The site on this myosin motor domain posed a mixed chemical problem. A binder had to cover greasy helical surfaces, satisfy the backbone hydrogen bonds of an exposed strand, and accommodate charged residues around the rim.

Target sequence: MASGDAEMAVFGEAAPYLRKSEKERIAAQNKPFDAKSSVFVAHAKESFVKGTVQSRESGKTLTVKEDQVFSMNPPKYDKIEDMAMMTHLHEPAVLYNLKERYAAWMIYTYSGLFCVTVNPYKWLPVYNPEVVLAYRGKKRQEAPPHIFSISDNAYQSMLTDRENQSILITGESGAGKTVNTKRVIQYFATIAASGDKKKETASGKMQVN

Starting binder, a 65-residue miniprotein: MRRRRRAELTFEVRRRDDGDGDRGRLSIVDEDADDELLELAQDFIEAFERNHGFRLEASFVRIED

All structures and effects described here came from computation, not from experiment. Each variant carried one swap in the binder and was compared with the current lead, initially the starting design.

## Variant 1: asparagine 51 to histidine

In the calculations, asparagine 51 to histidine appeared neutral for binding. Asn51, on the binder's helix, had hydrogen-bonded to the backbone of target Ala192. Histidine instead rested against target Ala192 and Ala193 and bonded to Asp196, apparently an even trade. The swap was not kept.

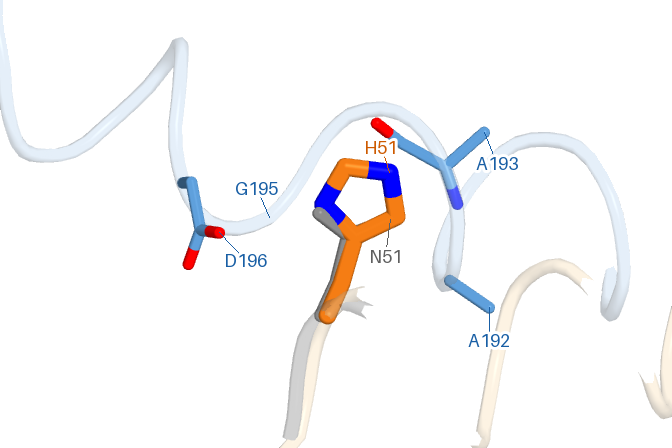
Asparagine 51 to histidine near target Ala192, Ala193 and Asp196, with the old side chain gray, the new one orange and target residues blue. Each close-up shows one of several predicted models, with close polar atoms joined by dashes; only those that persist from model to model count as bonds in the text.

## Variant 2: arginine 15 to phenylalanine

Predicted binding after arginine 15 to phenylalanine was stronger. The binder's loop arginine had made no lasting contact, whereas the ring lay against target Leu159 and Arg162. A neutral aromatic plausibly suited a leucine and a neighboring positive charge better than another arginine did. The binder also shifted, adding contacts along its second strand while its Phe54 left target Leu159. This became the current lead.

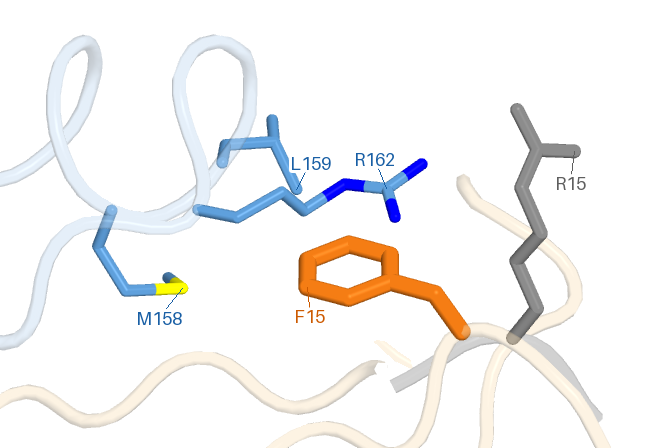
Arginine 15 to phenylalanine beside target Met158, Leu159 and Arg162.

## Variant 3: alanine 47 to tyrosine

Alanine 47 to tyrosine drew a computed verdict of a large loss. The binder's Ala47 had sat against target Ala192 and Ala193, where two helices met. The variant could not be placed reliably, but so close an approach probably left no room for a ring.

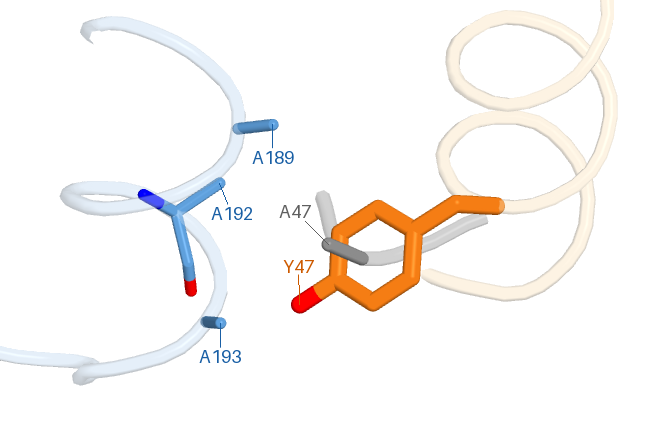
Alanine 47 to tyrosine, overlaid on the earlier design's pose, with target Ala189, Ala192 and Ala193.

## Variant 4: phenylalanine 48 to glutamine

With phenylalanine 48 to glutamine applied, binding was predicted to be greatly reduced. The binder's Phe48 had covered target Tyr155, Leu159 and Ala192. No dependable arrangement emerged for glutamine, whose polar amide was presumably a poor cover for this hydrophobic patch.

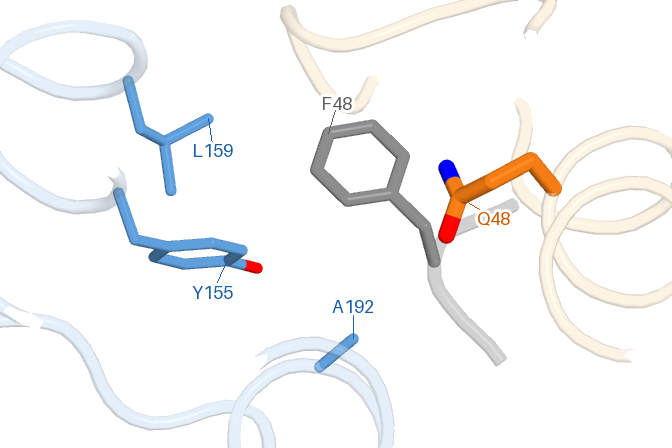
Phenylalanine 48 to glutamine, overlaid on the earlier design's pose, with target Tyr155, Leu159 and Ala192.

## Variant 5: leucine 26 to phenylalanine

Leucine 26 to phenylalanine was flagged as probably far looser in the model than the current lead. From the binder's second strand, Leu26 had reached among target Ala154, Tyr155, Met158, Gln165 and Phe188. The variant's placement was uncertain, and the rigid ring may have been too large for that pocket.

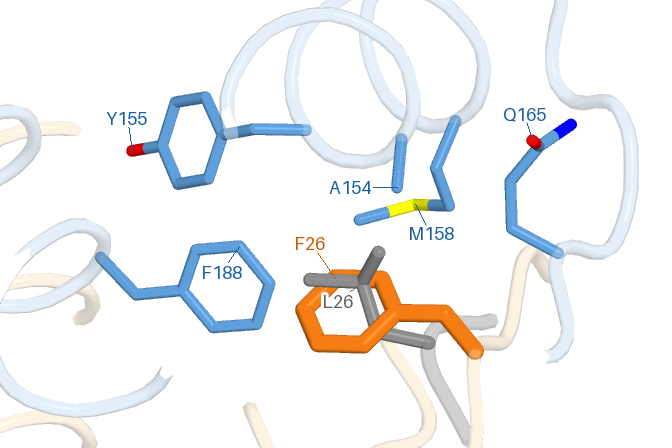
Leucine 26 to phenylalanine among target Ala154, Tyr155, Met158, Gln165 and Phe188.

## Variant 6: phenylalanine 15 to leucine

Phenylalanine 15 to leucine was a probable impairment of modelled binding. Leucine kept neither of the ring's contacts with target Leu159 and Arg162, and the binder's Ile28 lost touch with target Val184. Greasiness alone seemed insufficient here, with the ring's reach and flat face likely mattering. Phe15 stayed.

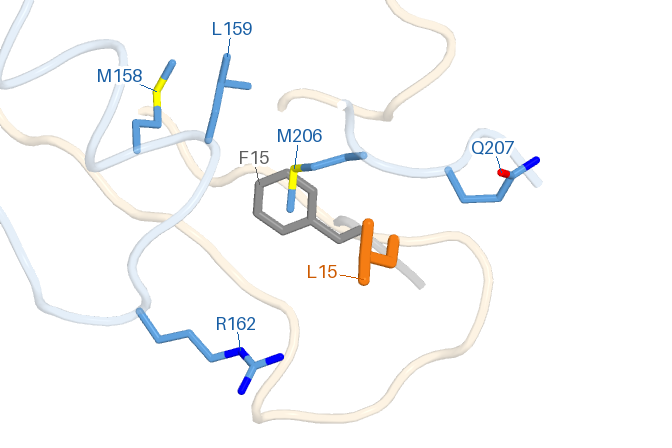
Phenylalanine 15 to leucine near target Met158, Leu159 and Arg162.

## Variant 7: alanine 47 to aspartate

In the calculations, alanine 47 to aspartate appeared to compromise binding severely. No trustworthy complex replaced the fit against target Ala192 and Ala193. Aspartate would have pressed a charge against methyl groups, and together with the tyrosine result, this suggested a space suited to something small and nonpolar.

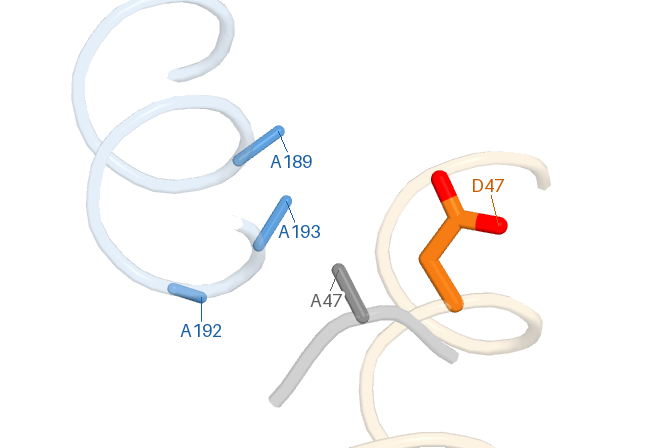
Alanine 47 to aspartate, overlaid on the earlier design's pose, with target Ala189, Ala192 and Ala193.

## Variant 8: glycine 24 to arginine

Predicted binding after glycine 24 to arginine was stronger. The binder's Gly24 had only grazed target Met158 and Asn164. Arginine stretched along target Met158, Arg162 and Glu163 and hydrogen-bonded to the backbone of Arg162, so its long chain and polar tip probably both helped. The binder shifted, its Asp17 gaining a salt bridge to target Arg162 and its His52 losing a hydrogen bond to target Tyr155. This became the current lead, retaining Phe15.

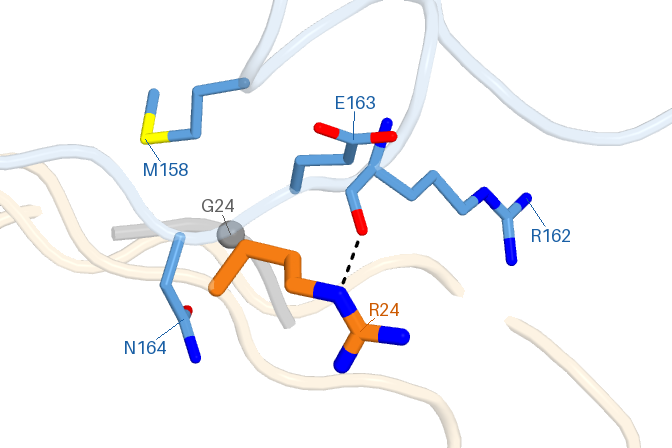
Glycine 24 to arginine beside target Met158, Arg162, Glu163 and Asn164.

## Variant 9: asparagine 51 to histidine

Asparagine 51 to histidine, tried on the new lead, drew a computed verdict of a loss. Histidine again gave up the bond to the backbone of target Ala192 and touched Ala192 and Ala193, but now bonded to the backbone of Ala193 rather than to Asp196. The binder's intervening shifts may have made the once neutral trade less favorable.

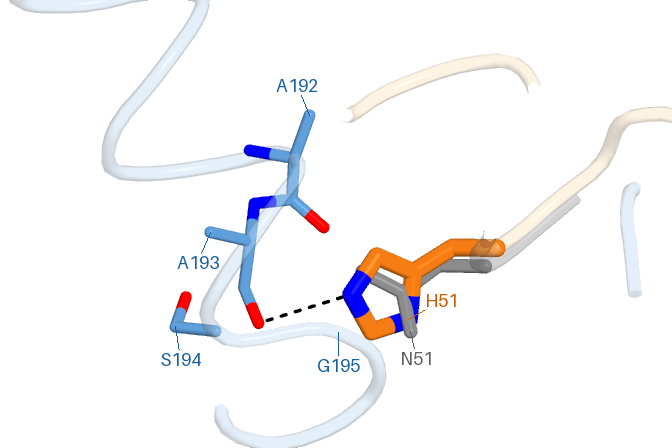
Asparagine 51 to histidine near target Ala192, Ala193, Ser194 and Gly195.

## Variant 10: serine 27 to arginine

With serine 27 to arginine applied, binding was expected to be sharply reduced. Both residues paired through their backbones with target Gln165 and Ile167, and the only contact lost was between binder Ile28 and target Val184. The contacts did not explain so large a drop.

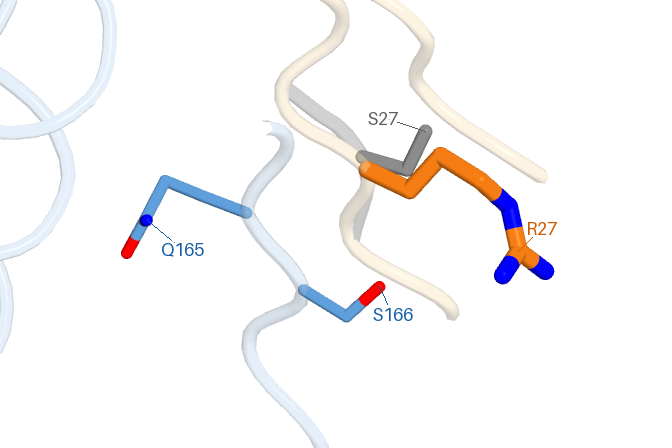
Serine 27 to arginine beside target Gln165 and Ser166.

## Variant 11: leucine 26 to valine

Leucine 26 to valine was flagged as probably much looser in the model than the current lead. Valine still touched target Ala154, Met158, Gln165 and Phe188, and the binder's Val29 even gained backbone pairing with target Ile167. Those contacts did not account for the loss, though the shorter side chain may have underfilled the pocket.

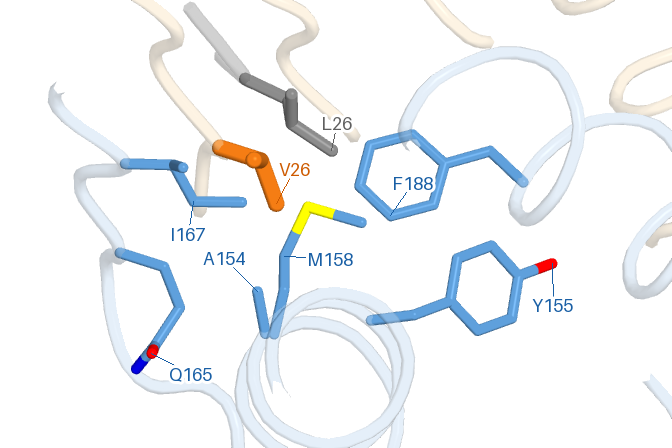
Leucine 26 to valine among target Ala154, Met158, Gln165 and Phe188.

## Variant 12: leucine 26 to tyrosine

Leucine 26 to tyrosine was a probable major impairment of modelled binding. Leucine's fit against target Ala154, Met158, Gln165 and Phe188 gave way to an unreliable placement. With two larger residues and a smaller one all faring badly, the pocket seemed to select for leucine's size and shape.

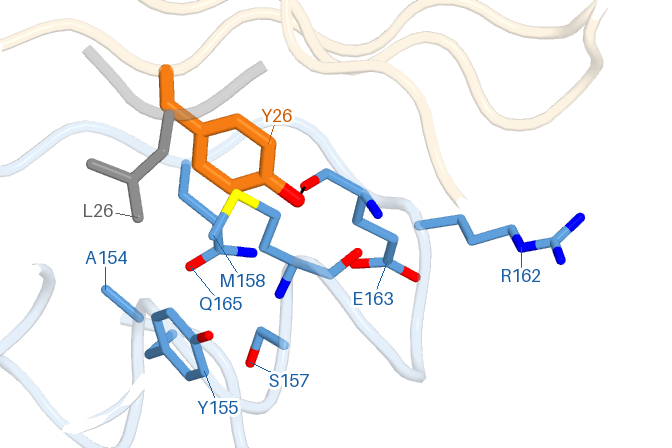
Leucine 26 to tyrosine near target Ala154, Tyr155, Met158 and Gln165.

## Variant 13: isoleucine 28 to valine

In the calculations, isoleucine 28 to valine appeared to compromise binding heavily. The binder's Ile28 had touched target Ile167 and Val184, while valine met Ile185 and Phe188 instead. Losing one carbon may have broken a bridge between the target's strand and helix, and added strand pairing by binder Val29 did not compensate.

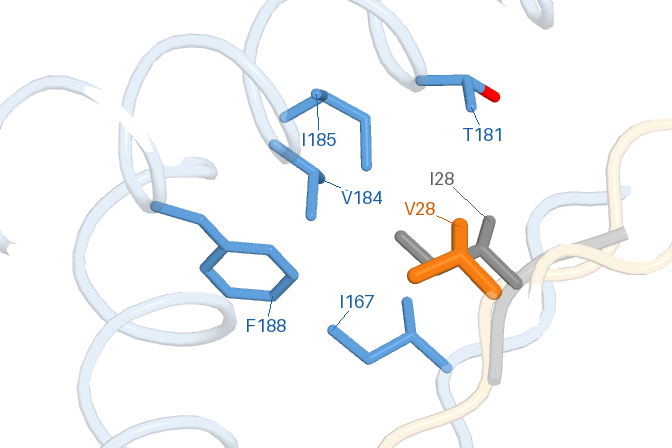
Isoleucine 28 to valine among target Ile167, Val184, Ile185 and Phe188.

## Variant 14: leucine 40 to isoleucine

Predicted binding after leucine 40 to isoleucine was much weaker. Both side chains touched target Lys182 and Ile185, although the binder shifted and its Phe44 also reached Ile185. The contacts left the loss unexplained. Branching next to the backbone may have sat poorly in the binder's helix.

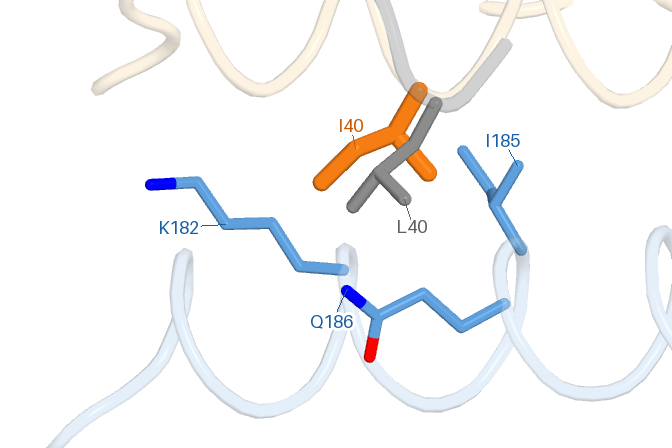
Leucine 40 to isoleucine beside target Lys182, Ile185 and Gln186.

## Variant 15: histidine 52 to serine

Histidine 52 to serine drew a computed verdict of a gain. The binder's His52 had by then only brushed target Tyr155 and Asp196, and serine made no lasting contact. Elsewhere, binder Phe11 reached target Phe188 and binder Val29 paired with target Ile167, while several contacts, including the Asp17 salt bridge, disappeared. Removing an underused ring may have let the binder settle, but Val29 pairing had also appeared in losing variants, so the cause remained uncertain. The swap was kept.

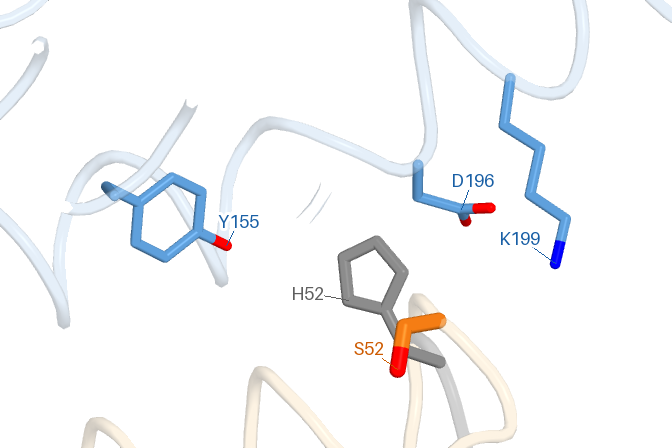
Histidine 52 to serine near target Tyr155, Asp196 and Lys199.

## The final design

The best design combined arginine 15 to phenylalanine, glycine 24 to arginine and histidine 52 to serine. It was predicted to bind far better than the start, with a confidently modelled interface.

Final binder: MRRRRRAELTFEVRFRDDGDGDRRRLSIVDEDADDELLELAQDFIEAFERNSGFRLEASFVRIED

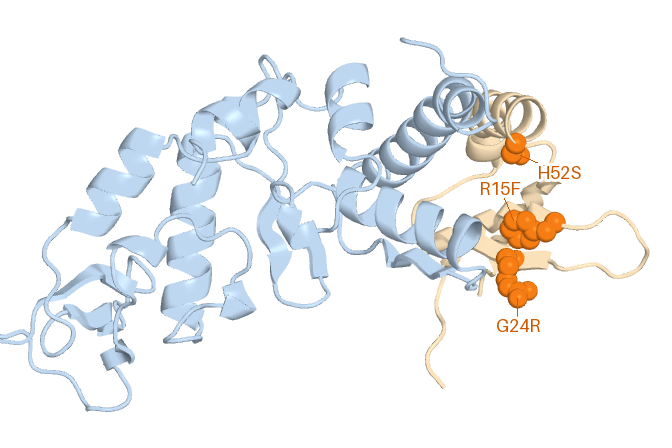
The final complex, with the target pale blue, the binder pale orange and side chains that differ from the start as orange spheres.

## What the target wanted

The predictions favored a binder strand paired with the target's exposed edge, with Arg25, Ser27 and Val29 bonding through their backbones to target Gln165, Ile167 and Ile169. That strand needed closely fitted aliphatic side chains: leucine at 26 against target Ala154, Met158 and Phe188, and isoleucine at 28 against target Val184 and its neighbors.

On the binder's helix, they favored leucine at 40, a small nonpolar residue at 47 and an aromatic at 48 over target Tyr155 and Leu159. Binder Phe44 also spanned this surface but was never varied. Around the rim, they favored an aromatic at 15 and an arginine at 24 beside target Arg162, asparagine at 51 bonding to the target's backbone, and a small serine at 52.

They disfavored bulk or charge at binder position 47, a polar amide at 48, arginine at 27, and rings at 26. Even conservative swaps at 26, 28 and 40 carried large predicted costs, while the predicted gains all came from positions that had made little or no contact with the target.